Side-Chain Replacements in a Minibinder Against a Plasmid Stabilization System Protein

The target is a plasmid stabilization system protein from Planctomycetota.

Target sequence: MKIHIKKSARKELMKLPDNILIKTFKTILSLSDNPYPGGFDKVEGKDNQLRLWIDKNYRILYGINSNKDRLDIVAIRHKSEKIYK

Starting binder sequence: MRRRRRRRLRRLIRKIFSLIIDVLNRLDDSEEFVRSKREIKRNFRKNRESREVVEEEEDEDAEKERERDSRLSELLEILLELAKQLARFRRNQ

Folding the sequences together gives this model.
């Protein structure tokens, strides 16, 4: 599956601690193979947007395009940050 | 002195991941444009060189794309492992 990282998600990735950044990219690669791992959840109020815990403190927000051939990385948020549109 | 090494390693790790992101996004964006350009260039070259390679091209284009994606995924895994090793060195310093 192809991987596309939104500009806003790229900025968030570059702010992460090094250990979390590495875990996040490992998770992204795993999601490109299986985008529906155990523990994934649908984001309320947003179509085609999913979330998964990377660590106890961070979540990844992602989506799959309609052709199901591209994984879109939307955001990486600390658990204390509210998820807005 | 040790602080200088840690700062260099952190900058290197960030540069590696920035490059990984650039590669991932460029592959997605350029796939449509690059495919069109390669087809035009290949057709132009095929008129001048060999036609035996041409006949396998349609099936080979799809296979080449899968092979390219697989090689890039392997490269990304290697780069991620390298960044992980560099982060471990930074922590242990």

All structures and binding changes described here are computed predictions, not measurements.

On a first look at the predictions, F17Y seems to hurt binding. Phe17, in the binder's first helix, rests against the target's Leu21, Ile22 and Phe25, whereas the tyrosine candidate cannot be placed reliably. The added hydroxyl probably suits this nonpolar patch poorly. The starting design remains the incumbent, the best so far.

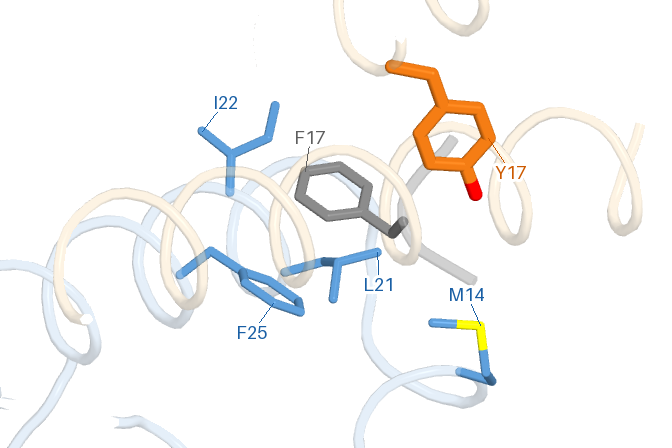
F17Y laid onto the earlier pose, with the old side chain gray, the new one orange and target Met14, Leu21, Ile22 and Phe25 blue. These views use one predicted model apiece and draw its polar contacts as dashes; only those that persist from model to model count as bonds in the text.

Compared with the incumbent, L24Q/L76I/K84I is predicted to bind far more strongly. In the first helix, Leu24 touches target Ile3, while Gln24 hydrogen-bonds to the backbone of target Ile3 and Ile5 and lies against target His4, Ile5 and Arg10. An amide can pair with a strand's exposed backbone as leucine cannot.

In the second helix, position 76 moves from target Leu29 to Ile3. Lys84 touches target Ile22 and sits near the like charge of target Lys26; Ile84 removes that likely repulsion and meets target Phe25 and Lys26. The pose also shifts, bringing binder Phe17 onto target Leu13 and Met14. This candidate alone cannot apportion the credit, and all three replacements are carried forward.

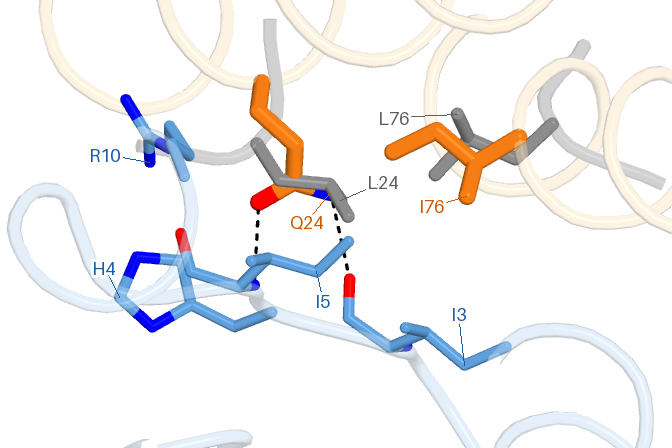
L24Q and L76I near target Ile3, His4, Ile5 and Arg10, with the old binder laid onto the new pose.

Against the incumbent, R14Y/F17Y/I84L is predicted to make a far poorer binder. Arg14, in the first helix, forms a salt bridge with target Asp18 and a hydrogen bond to the backbone of target Leu16. Tyrosine cannot supply that charge, and the binder's contacts with target Phe25 from positions 17 and 84 may also suffer. No dependable pose emerges to separate these possibilities.

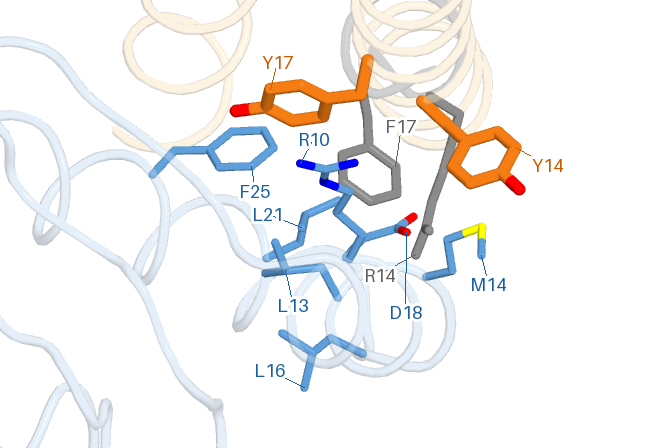
F17Y and R14Y on the earlier pose, near target Leu16, Asp18, Leu21 and Phe25.

Incorporating E77K/L80R/I84A greatly reduces predicted affinity. All three sites lie in the second helix, where Glu77 only grazes the target, Leu80 covers target Phe25 and Leu29, and Ile84 meets target Phe25 and Lys26. The candidate finds no convincing placement, plausibly because arginine brings charge to a hydrophobic surface while alanine leaves part of it uncovered.

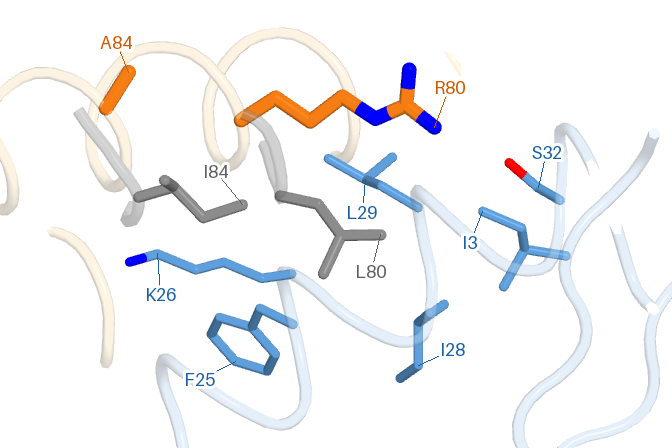
L80R and I84A on the earlier pose, near target Phe25, Lys26 and Leu29.

Under R10P/I20V/Q24Y, computed affinity falls sharply. In the incumbent's first helix, Arg10 pairs with target Asp18, Ile20 touches target Phe25, and Gln24 holds the target strand. The new pose is uncertain, but proline removes a charge and tends to break helices, valine has less reach, and tyrosine lacks the amide.

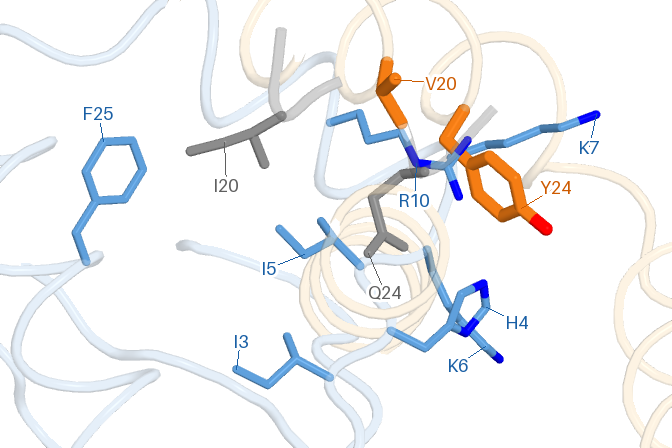
Q24Y and I20V on the earlier pose, near target Ile3, His4, Ile5 and Phe25.

I20M/Q24L/D28K is expected to weaken binding severely. Asp28, in the first helix, hydrogen-bonds to target His4 and forms a salt bridge with target Arg10, so lysine there could turn attraction into repulsion. The binder also loses the Gln24 amide and puts a more flexible side chain beside target Phe25. Its bound arrangement is unresolved.

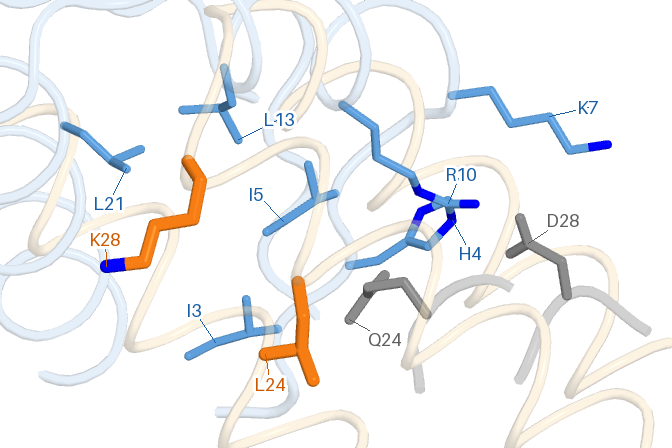
Q24L and D28K on the earlier pose, near target Ile3, His4, Ile5 and Arg10.

Taken alone, Q24L seems to hurt predicted binding. The hydrogen bonds to the backbone of target Ile3 and Ile5 give way to a nonpolar contact with Ile3. The pose shifts, and binder Phe17 leaves target Leu13 and Met14. This reversal isolates Gln24 as a contributor to the earlier gain, probably because its hydrogen bonds position the helix.

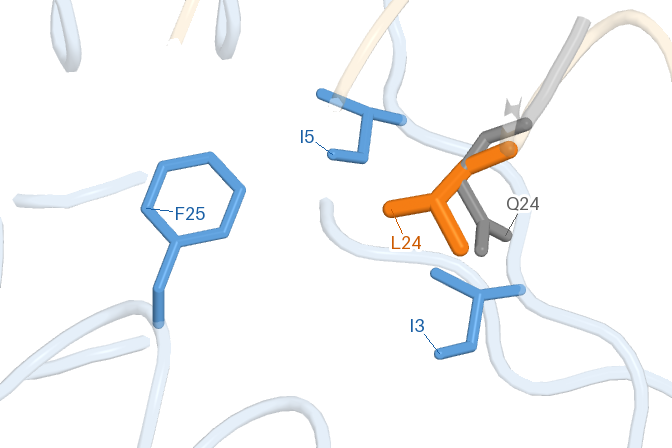
Q24L near target Ile3, Ile5 and Phe25, with the old binder laid onto the new pose.

Beside the incumbent, Q24L/I76R/L80R is far weaker in modelled binding. It gives up the strand hydrogen bonds and puts arginines where Ile76 meets target Ile3 and Leu80 meets target Phe25 and Leu29. No trustworthy pose results. The loss exceeds that from Q24L alone, suggesting that at least one arginine is poorly tolerated on this nonpolar face.

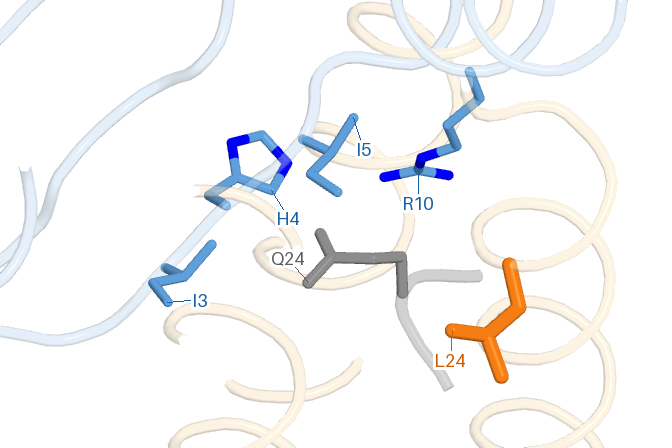
Q24L on the earlier pose, near target Ile3, His4, Ile5 and Arg10.

R14F/E77Y/L80Y is predicted to leave the binder much poorer than the incumbent. In a different pose, Phe14 lies against target Leu13, Met14, Leu21 and Phe25, replacing the arginine's polar links to target Leu16 and Asp18. Neither tyrosine keeps a lasting contact, so the packing supplied by binder Leu80 is gone. The new aromatic contacts apparently fail to repay these losses.

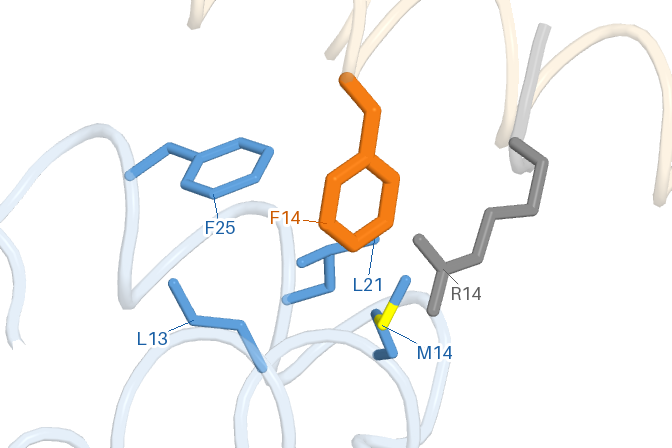
R14F near target Leu13, Met14, Leu21 and Phe25, with the old binder laid onto the new pose.

Introducing R14F/F17H/A83Q cuts computed affinity steeply. The salt bridge from Arg14 to target Asp18 is forfeited, and a more polar ring occupies position 17. Ala83, in the second helix, sits against target Phe25, where glutamine may be too large. With no reliable pose, each explanation remains tentative.

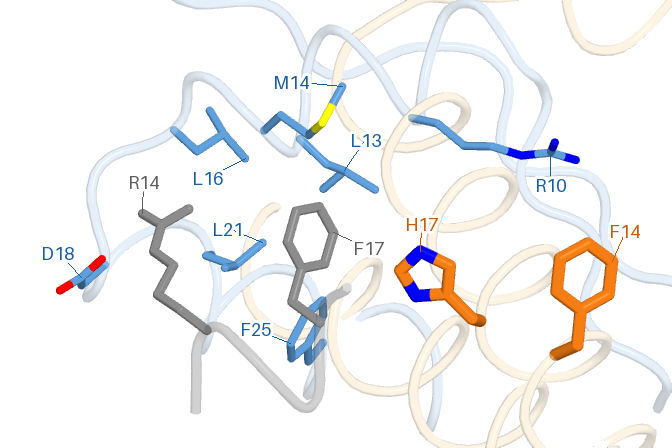
F17H and R14F on the earlier pose, near target Met14, Asp18, Leu21 and Phe25.

With R10V/I13F/A83G, predicted affinity goes down by a wide margin. Valine cannot reproduce the salt bridge from binder Arg10 to target Asp18, and phenylalanine adds bulk in the first helix where Ile13 only brushes target Ile22. Glycine removes the methyl group facing target Phe25 and may loosen the second helix. The candidate's own contacts cannot be assigned.

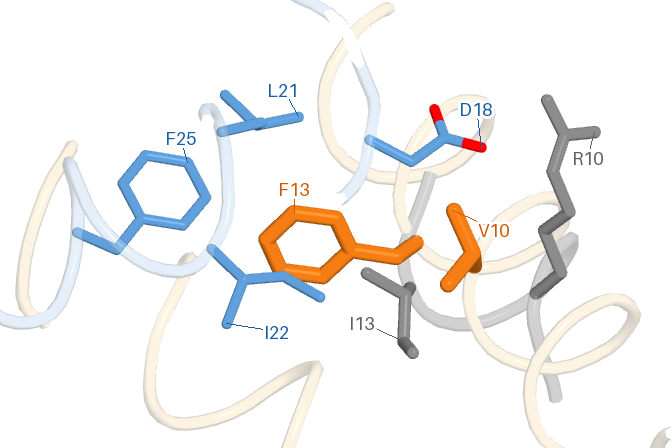
I13F and R10V near target Asp18, Leu21, Ile22 and Phe25.

R14E/E31L/E77I is expected to weaken binding greatly. Glu31, in the first helix, and Glu77, in the second, hardly reach the target, whereas Arg14 pairs with target Asp18. Placing one acid opposite another is a plausible cause, although the replacement is not isolated and the candidate has no settled pose.

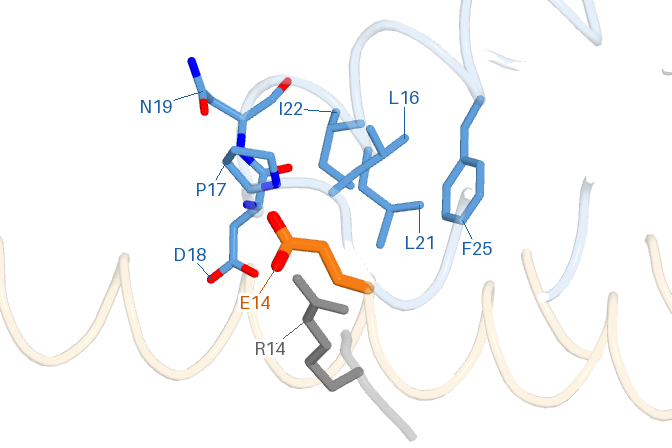
R14E on the earlier pose, near target Leu16, Pro17, Asp18 and Leu21.

By the prediction, F17A seems to help binding. Phe17 touches target Leu13, Met14, Leu21 and Phe25, and Ala17 keeps only Met14 and Phe25. Binder Ile21 gains a contact with target Met14, while Gln24 loses its hydrogen bond to target Ile3. These contacts do not readily explain the gain, though a small side chain may let the helix seat more comfortably. This candidate becomes the incumbent.

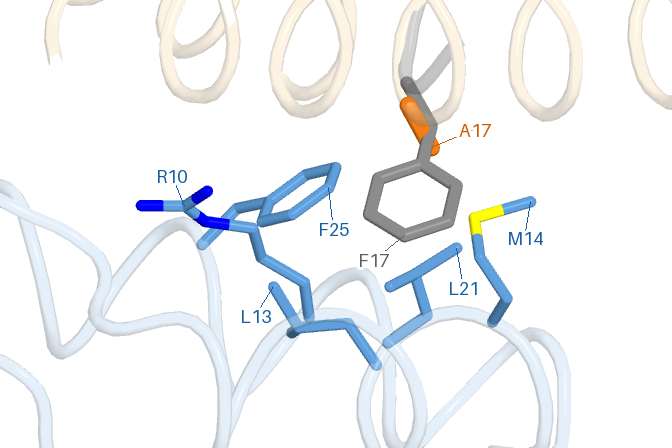
F17A near target Arg10, Leu13, Met14, Leu21 and Phe25.

Relative to the new incumbent, A17F/K37A/Q85L is predicted to bind far more weakly. It restores the ring where Ala17 meets target Met14 and Phe25, and it yields no credible pose. Neither Lys37 in the first helix nor Gln85 in the second has a persistent target contact, and earlier designs dock with Phe17, so the contacts leave the size of this loss unexplained.

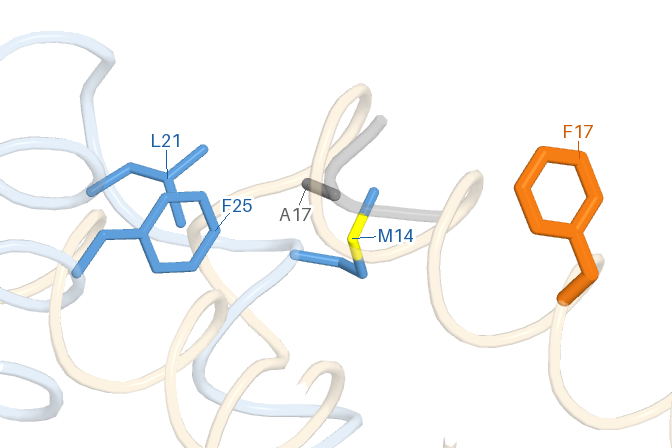
A17F on the earlier pose, near target Met14, Leu21 and Phe25.

Against the incumbent, A17K is predicted to give a much poorer binder. A long, charged side chain replaces the methyl group facing target Met14 and Phe25, and the binder can no longer be placed with confidence. Both bulk and the cost of burying a charge probably count against lysine.

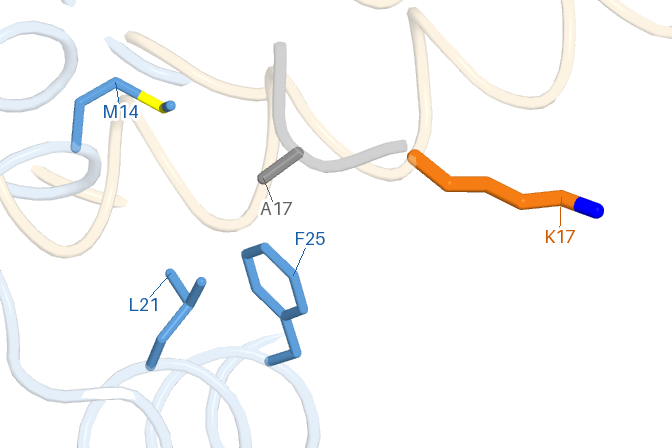
A17K on the earlier pose, near target Met14, Leu21 and Phe25.

Incorporating A17F/I21V/R48K reduces modelled affinity. Phe17 adds target Leu13 to the alanine's contacts, Val21 in the first helix still meets target Arg10 and Met14, and position 48 in the second helix makes no stable contact either way. Elsewhere, Gln24 regains its bond to target Ile3 and Glu77 reaches target Leu29, but Ile20 loses target Phe25. Added contacts evidently need not improve a design.

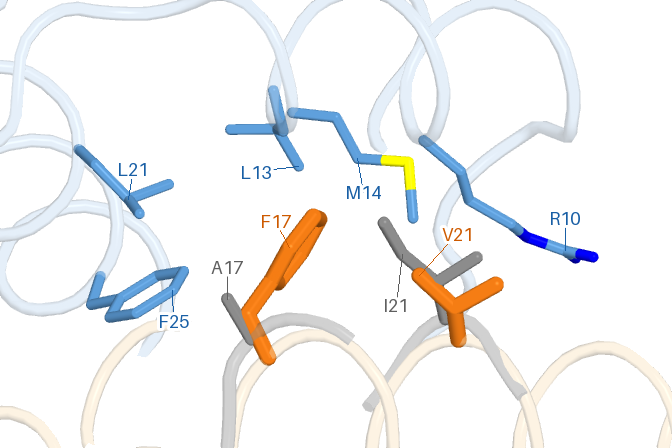
A17F and I21V near target Arg10, Leu13, Met14 and Phe25.

Under Q24L, now alongside Ala17, predicted affinity drops sharply. Gln24 hydrogen-bonds to the backbone of target Ile5, whereas Leu24 lies against target Ile3, Ile5 and Phe25 in a different pose. The penalty is larger than before, perhaps because the binder depends more on this polar anchor once the Phe17 ring is absent.

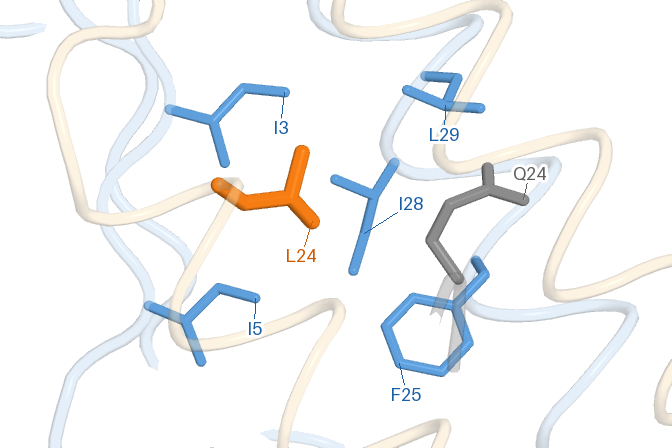
Q24L near target Ile3, Ile5 and Phe25, with the old binder laid onto the new pose.

I21V is expected to leave binding about as it is. Valine keeps the isoleucine's contacts with target Arg10 and Met14, while Ala17 gains target Leu21 and Gln24 recovers its bond to target Ile3. The extra carbon appears dispensable, which points to A17F as the likelier cause of the loss with A17F/I21V/R48K. The incumbent keeps Ile21.

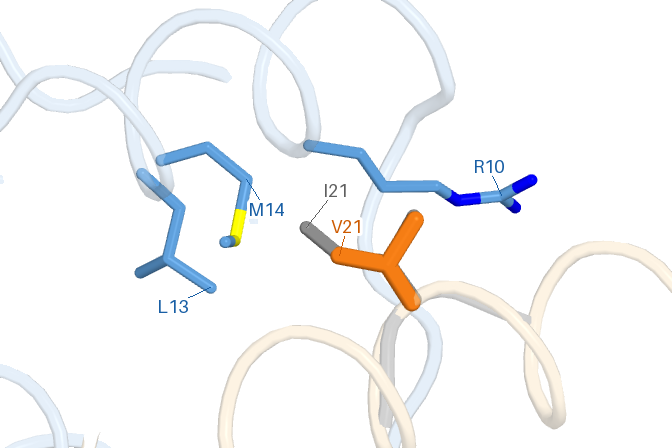
I21V near target Arg10, Leu13 and Met14.

The best design overall carries F17A/L24Q/L76I/K84I. Its interface is modelled with confidence, and it is predicted to bind far better than the starting design.

Final binder sequence: MRRRRRRRLRRLIRKIASLIIDVQNRLDDSEEFVRSKREIKRNFRKNRESREVVEEEEDEDAEKERERDSRLSELIEILLELAIQLARFRRNQ

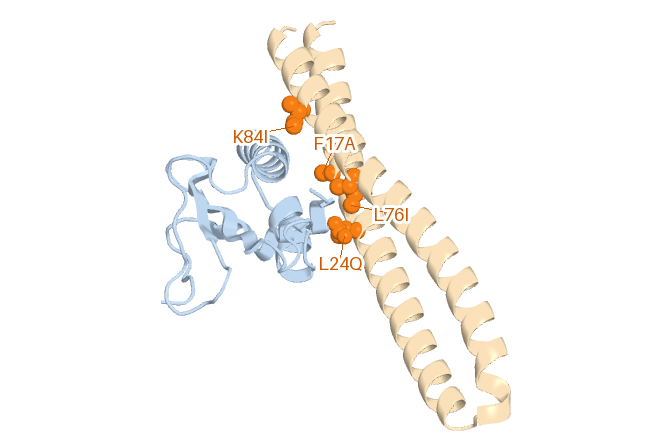
The whole final complex, with the target pale blue, the binder pale orange and the side chains that differ from the start as orange spheres.

The predictions favor a first helix with polar anchors on either side of a nonpolar center. On one side, binder Arg10 and Arg14 offer positive charge to target Asp18. On the other, Gln24 offers an amide to the target strand's backbone, while Asn25 and Asp28 engage target Arg10. Between them, position 17 does best with a small nonpolar side chain, Ile20 covers target Phe25, and position 21 accepts isoleucine or valine. From the second helix, the predictions favor nonpolar residues at 76, 80, 83 and 84 against the surface formed by target Ile3, Phe25, Lys26 and Leu29.

They disfavor aromatic rings or lysine at binder position 17, loss of the amide at 24, removal or reversal of the charges at 10, 14 and 28, and positive charge on the second helix's nonpolar face. The preferences at 17, 21 and 24 rest on single replacements; the others are inferred from contacts and combined replacements and are less certain.